Substitutions in a minibinder against NAD(P)H-hydrate epimerase

The target is NAD(P)H-hydrate epimerase from Leuconostoc kimchii.

Target sequence: MQLVTAAEMQTIDNYTVETIGMPQDVLIERAAMSVIDVIGAGHFNLDHILVLAGLGNNGADGVAISRLLYAQGFNVSLQFVGNVTRAKDSVKRQLDIIEKYGLVRAEKSDFNEATLIIDAIFGTGLNNLLPEGLQKMIKAANHIEKTVIAVDTPTGIDATTGEVRGAALKAHTTVTFGYNKIGLTQRVGGYLSGNVIVKDIGLLTPQDFNFSLPDKENSPSVATS

Starting binder sequence: MSEEKEAQLEAIEEINELVEESSGEDWFEYDLITPNGHVVAQQVMPEETAEEAREIAKKYGLKLVPVDESQ

Predicted starting complex, target first:
């Protein structure tokens, strides 16, 4: 299976949207549907689903996931981590849609009431130490030991190195898109990512793309050396 | 590694050091982008830290843009 760095994944994303012209909302919908498929194939407790959404593209996926679950009749709470008025346009579009579906987002949720947490705060693009307040929230969530499905990558994991950027949510399952990331195969990043499932959402890789790592059978998690 | 990629890595590293030293409670999301609009990295930091981080990005020929303005 081909592994990529965060930068390589960003390049493939940019190519698909900017060069090929795939509408961003189509990719968001397919990512959300992929996560729904994983939820449906598993044996998760779906009585109270809490979706934690960031302000960028991972958050847009989270809002779309919330909409799909809500439309199917599940008990869904959607909570933003950060100031939603500062969210990317893709998030605002998805939020406008879900509000018309009738879901009012939660301002604050009790993690103890959730039976499943969907981590859609930060994905592959995260590259710096998380702010202290967010680290505290993550540590509290981990202490409660709720089942977590991470969208793209567990929040707090460097997708290239697998290093923890202050704190990281411990995921039961990670649904990542297009390619698996090097960081999710590393000792710490792999442990925190749980069962990593790679879903095709229609990303297109440029012809002659130079991957940093070869796609070889028995390619080690290259960090073992 | 190209000079452009090396500069991007150096910018990320310097901004990360700045953010590590910050202690603000309110934080926002930013994209670090090339002049052509290519997103290099996603960043999170307090607003007051972003002013200095923006100057670091500029030093390396990059822009630090809030995600609500990065259309």
């Amino acid at each position: 299976m081909q592994l990529v760095t965060a930068a390589e994944m960003q390049t493939i994303d940019n190519y698909t949207v900017e060069t090929i012209g795939m509408p961003q909302d189509v990719l968001i919908e397919r990512a959300a549907m992929s996560v729904i498929d994983v939820i449906g194939a598993g044996h998760f407790n779906l009585d109270h689903i809490l979706v934690l959404a960031g302000l960028g593209n991972n958050g847009a996926d989270g809002v779309a996931i919330s909409r799909l679950l809500y439309a199917q009749g599940f008990n869904v709470s959607l909570q933003f981590v950060g100031n939603v008025t500062r969210a990317k346009d893709s998030v605002k579009r998805q939020l406008d849609i879900i509000e018309k579906y009738g879901l009012v987002r939660a301002e604050k949720s009790d993690f103890n009431e959730a039976t499943l947490i969907i981590d859609a705060i930060f994905g592959t693009g995260l590259n710096n130490l998380l702010p202290e307040g967010l680290q505290k929230m993550i540590k509290a969530a981990n202490h409660i030991e709720k089942t977590v499905i991470a969208v793209d990558t567990p929040t707090g994991i460097d997708a290239t190195t697998g290093e923890v950027r202050g704190a990281a949510l411990k995921a039961h399952t990670t649904v990542t898109f297009g390619y698996n990331k090097i960081g999710l195969t590393q000792r710490v990043g792999g442990y925190l990512s749980g069962n990593v499932i790679v879903k095709d959402i229609g990303l297109l890789t440029p012809q002659d793309f130079n991957f940093s790592l070869p796609d070889k059978e028995n390619s080690p998690s290259v960090a073992t050396s | 590694m190209s000079e452009e990629k090396e500069a991007q890595l150096e910018a990320i590293e310097e901004i990360n050091e700045l953010v590590e030293e910050s202690s603000g409670e309110d934080w926002f999301e930013y994209d670090l982008i090339t002049p052509n609009g290519h997103v290099v990295a996603q960043q999170v930091m307090p607003e007051e830290t972003a002013e200095e981080a923006r100057e670091i990005a500029k030093k390396y020929g990059l822009k630090l843009v809030p995600v609500d303005e990065s259309q």

All structures and effects on binding are computed estimates, and none has been tested experimentally.

1. With asparagine in place of Val39, predicted binding stays about level. Either loop residue rests against target Gln10. Asn39 adds a backbone hydrogen bond to target Asn14, but binder Trp27, Ala41 and Gln43 lose some packing, which may offset it. The starting binder remains the template, the best design so far.

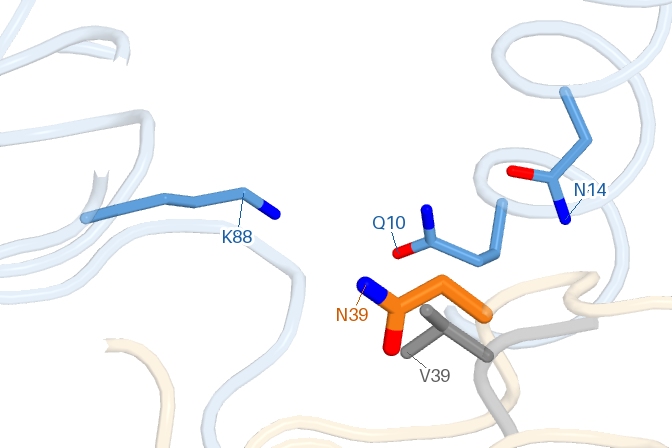
Asparagine (orange) in place of Val39 (gray), with target Gln10, Asn14 and Lys88 in blue. The close-ups each come from a single predicted structure, whose polar contacts are dashed; a bond that most other predictions lack is treated as absent in the text.

2. Given serine in place of Gln42 and tyrosine in place of Ser70, the binder's hold is expected to loosen greatly. In the template, Gln42 on the second strand pairs its backbone with target Gly125 and Asn127, while Ser70 only grazes target Lys88. The new design cannot be placed reliably on the target, so contacts do not explain the loss.

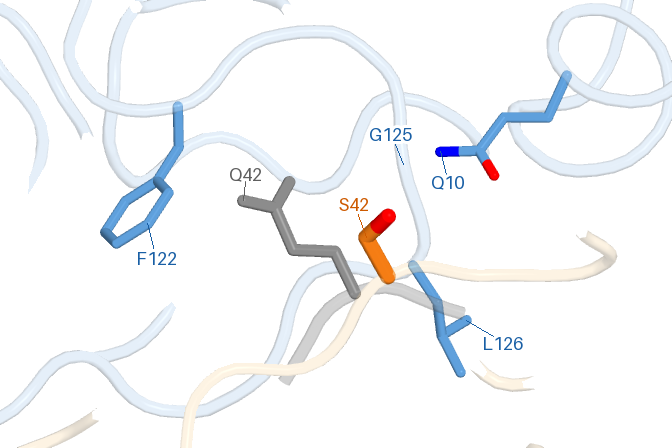
Serine in place of Gln42, with target Gln10, Phe122, Gly125 and Leu126.

3. Against the template, the design with glutamine in place of Glu29 and lysine in place of Gln43 wins on predicted affinity. Position 29, on the first strand, gives up hydrogen bonds to the backbone of target Leu55 and Gly56 but stays against Phe122. Lys43 retains contact with target Asn128 and adds a hydrogen bond to Asn127, plausibly helped by its longer reach. Neither substitution is isolated, and both enter the template.

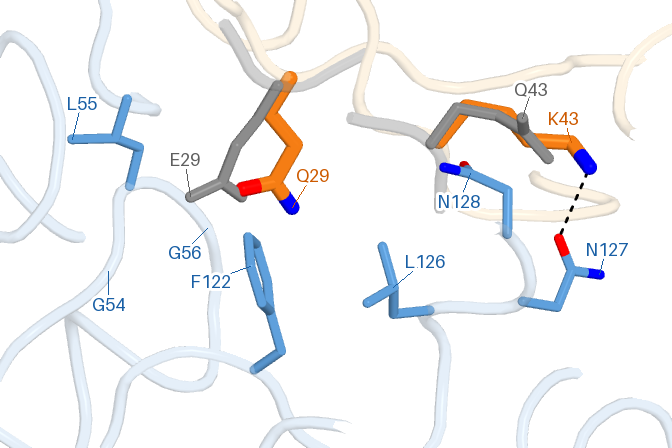
Glutamine in place of Glu29 and lysine in place of Gln43, with target Leu55, Gly56, Phe122, Asn127 and Asn128.

4. The affinity prediction for tyrosine in place of Val67 shows no real departure from the template. Valine in this loop touches target Lys88, and the larger ring also reaches Leu55 and Gly56. Binder Trp27 and Val44 meanwhile lose contact with target Phe122 and Leu126, respectively, so packing seems to be redistributed rather than improved. Val67 is kept.

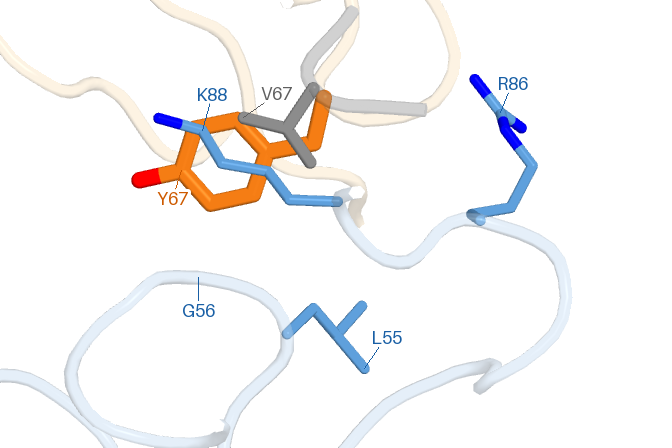
Tyrosine in place of Val67, with target Leu55, Gly56, Arg86 and Lys88.

5. When leucine is introduced in place of Gln29, modeled binding is essentially unchanged. Leucine keeps the contact with target Phe122 and adds Leu55, both suitable nonpolar neighbors, while binder Asn16 and Val39 lose hydrogen bonds to the target. Position 29 apparently tolerates a neutral side chain of either polarity. Gln29 stays.

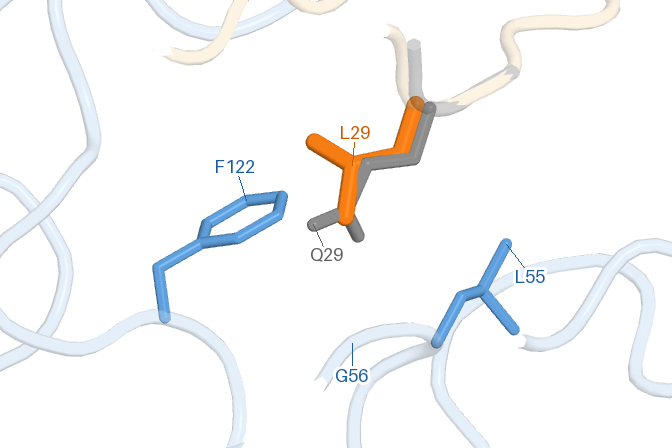
Leucine in place of Gln29, with target Leu55, Gly56 and Phe122.

6. With asparagine in place of Val39 and glutamine in place of Lys43, predicted binding falls sharply. Val39 meets target Gln10 and Asn14, and Lys43 bonds to target Asn127, but no dependable model shows what their replacements do. This design differs from design 1 only in having Gln29 rather than Glu29, which suggests that the effects of these positions depend on one another.

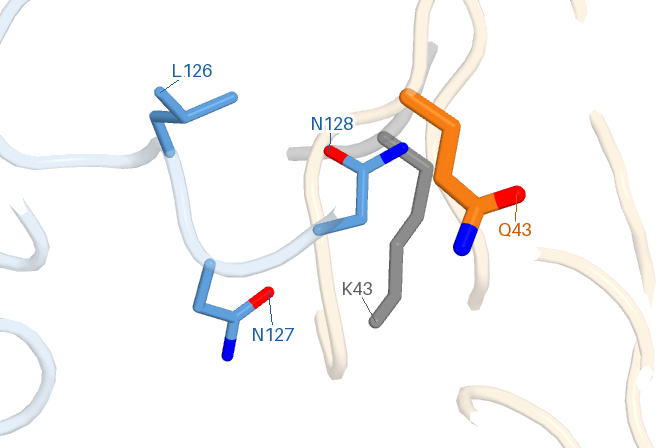
Glutamine in place of Lys43, with target Leu126, Asn127 and Asn128.

7. Provided glutamate stands in place of Gln42, the binder's hold is expected to tighten. Backbone pairing with target Gly125 persists, that with Asn127 is lost, and packing extends from Gly125 to Leu126. The new charge forms no salt bridge with the target, so a better fit against this loop is a possible, though uncertain, explanation. Glu42 joins the template.

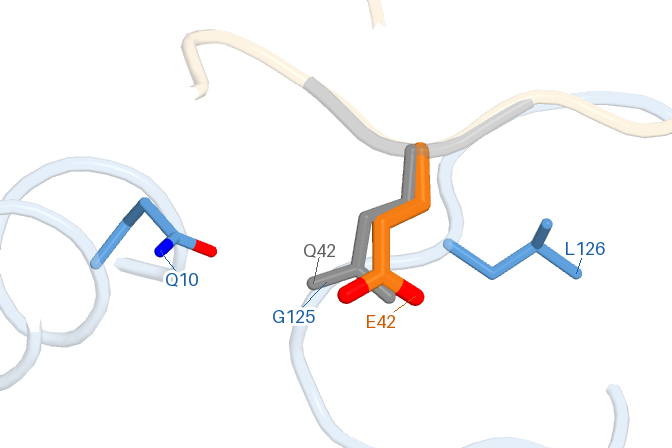
Glutamate in place of Gln42, with target Gln10, Gly125 and Leu126.

8. Compared with the template, the design with asparagine in place of His38 and arginine in place of Gln71 wins on computed affinity. Both original loop residues merely brush the target. Asn38 now settles against target Asn14, and the positively charged, C-terminal Arg71 forms a salt bridge with target Glu18. Either contact with this helical surface could contribute, and both substitutions are carried forward.

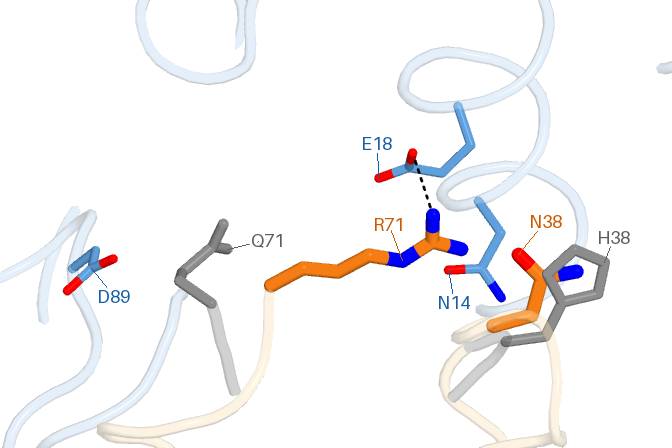
Asparagine in place of His38 and arginine in place of Gln71, with target Asn14, Glu18 and Asp89.

9. The affinity prediction for glutamate in place of Asn38 and phenylalanine in place of Lys43 is a steep decline from the template. Glu38 gains a hydrogen bond to target Asn14. Phe43 still lies against target Asn128, but its ring cannot replace lysine's hydrogen bond to Asn127. The binder's first helix also loses contacts, and binder Glu25 approaches the like-charged target Glu132. Either substitution may be responsible.

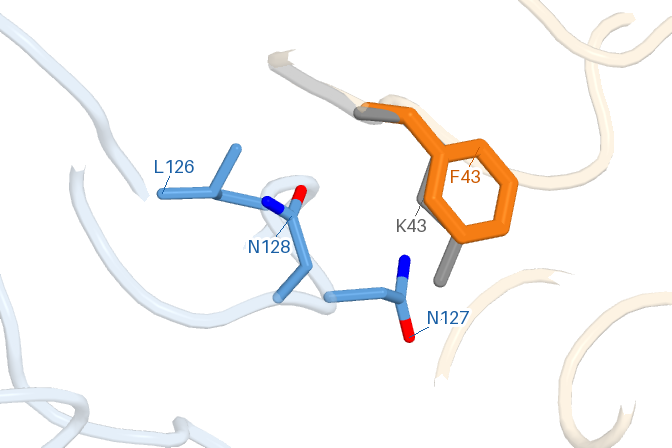
Phenylalanine in place of Lys43, with target Leu126, Asn127 and Asn128.

10. When glutamate is introduced in place of Lys5, predicted binding is weakened. Lys5, on the first helix, hydrogen-bonds to target Thr11, whereas glutamate finds no lasting partner. Binder Val39 also loses its backbone bond to target Asn14. Since this substitution is made alone, it suggests that Lys5 helps secure the binder against the target's helical surface.

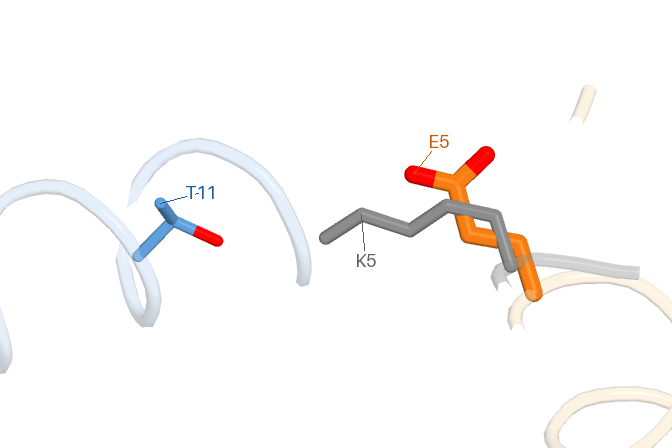
Glutamate in place of Lys5, with target Thr11.

11. With aspartate in place of Val39 and glutamine in place of Lys43, computed binding falls. Asp39 preserves valine's contacts and adds a salt bridge to target Lys88, while the hydrogen bond from position 43 moves from target Asn127 to Asn128. Binder Trp27 and Gln29 both leave target Phe122. The added charge pair appears insufficient to compensate, although the substitutions cannot be judged separately.

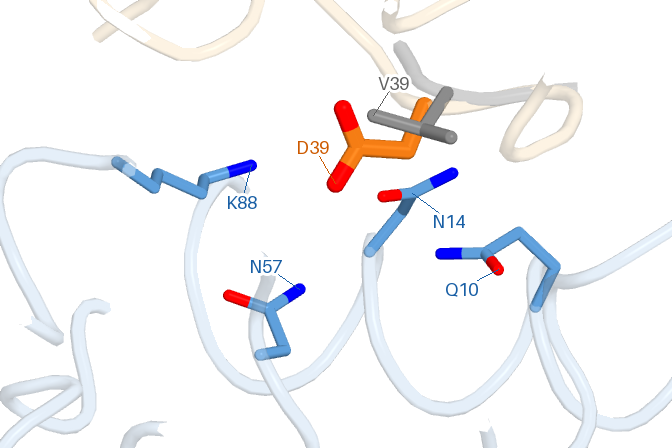
Aspartate in place of Val39, with target Gln10, Asn14, Asn57 and Lys88.

12. Given glutamate in place of Arg54 and glutamine in place of Arg71, the binder's hold is expected to loosen slightly. Position 54, on the second helix, has no persistent target contact in either form. Gln71 forfeits the salt bridge to target Glu18 and only skims Lys88, consistent with a modest contribution from that bridge.

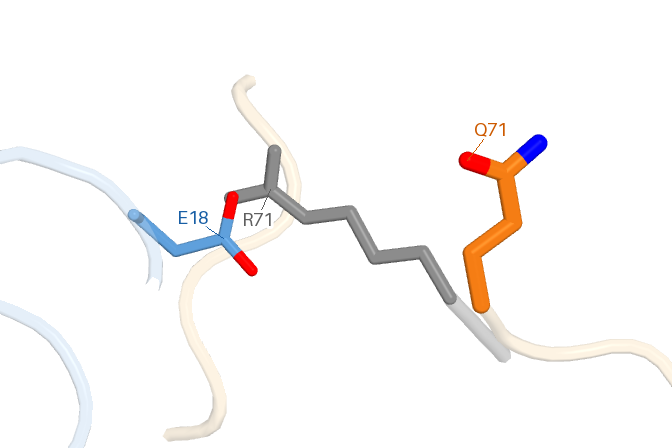
Glutamine in place of Arg71, with target Glu18.

13. Against the template, the design with threonine in place of Glu42 and glutamine in place of Arg71 loses heavily on predicted affinity. Thr42 regains backbone pairing with target Asn127 but no longer touches Leu126, and the bridge to target Glu18 disappears again. Binder Asp31 also loses its salt bridge to target Lys88. Because design 12 carries Gln71 at little cost, the short, branched threonine is the likelier cause.

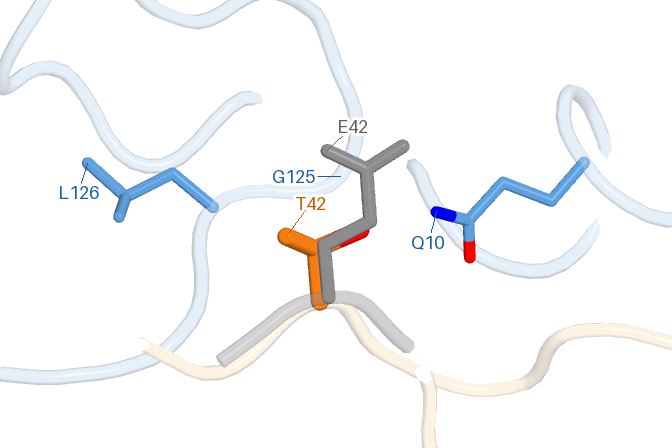
Threonine in place of Glu42, with target Gln10, Gly125 and Leu126.

14. The affinity estimate for tyrosine in place of Trp27 and glutamate in place of Asn38 shows a large decline from the template. The broad tryptophan ring spans target Val81, Gly82, Phe122 and Pro131, whereas the smaller tyrosine meets only Pro131 and Leu134. Glu38 again bonds to target Asn14, but binder Lys5, Lys43 and Arg71 lose polar contacts. Reduced nonpolar packing is a plausible cause, yet Glu38, shared with design 9, may also be harmful.

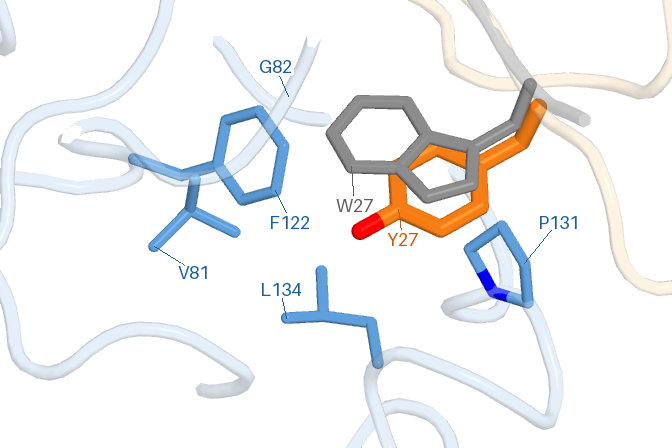
Tyrosine in place of Trp27, with target Val81, Gly82, Phe122, Pro131 and Leu134.

15. When lysine is introduced in place of Glu42 together with phenylalanine in place of Lys43, predicted binding is greatly weakened. The substitutions reverse a charge beside target Gly125 and Leu126 and remove the side chain that bonds to target Asn127. No trustworthy bound arrangement emerges, leaving the structural cause unresolved.

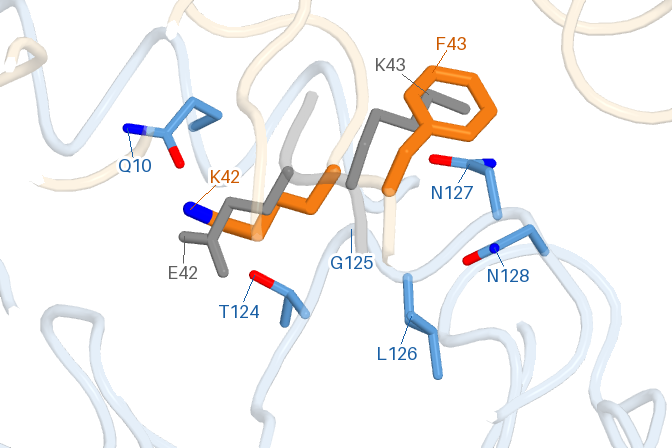
Lysine in place of Glu42 and phenylalanine in place of Lys43, with target Gly125, Leu126, Asn127 and Asn128.

Design 8 is the best overall, carrying Gln29, Asn38, Glu42, Lys43 and Arg71. It is predicted to bind far better than the starting binder, and its interface is modeled with moderate confidence.

Final binder sequence: MSEEKEAQLEAIEEINELVEESSGEDWFQYDLITPNGNVVAEKVMPEETAEEAREIAKKYGLKLVPVDESR

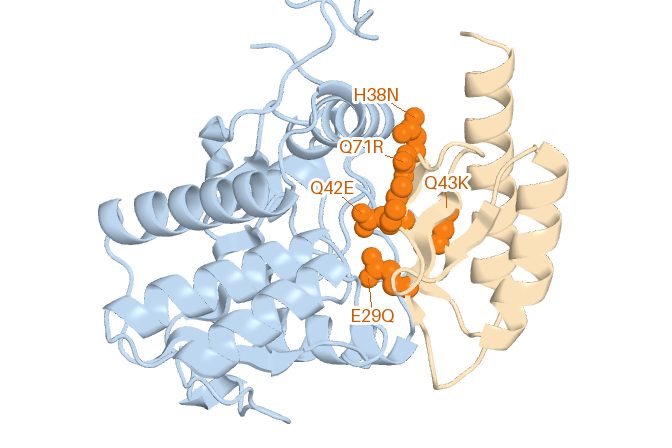
The final complex, with the target in pale blue, the binder in pale orange and side chains that differ from the start as orange spheres.

The predictions favor a binder strand laid along the target loop from Gly125 to Asn128, with glutamate at binder position 42, lysine as a hydrogen-bond donor at 43 and the nonpolar Val44 against target Phe122, Leu126 and Pro131. Nearby, they favor a broad aromatic ring at binder position 27 and accept glutamine or leucine at 29. The target's helical surface is best matched by polar partners: binder Lys5 for Thr11, Asn38 for Asn14 and Arg71 for Glu18. Binder Asn16, Glu20, Phe28, Asp31 and Asp68 also form part of the interface but, like Val44, are never varied.

The predictions disfavor glutamate at binder position 5. On the weaker evidence of paired substitutions, they also disfavor serine, threonine or lysine at 42, phenylalanine or a return to glutamine at 43, tyrosine at 27 and glutamate at 38. Extra contacts at positions 29, 39 or 67 bring no predicted gain in these designs, where existing contacts are lost in exchange.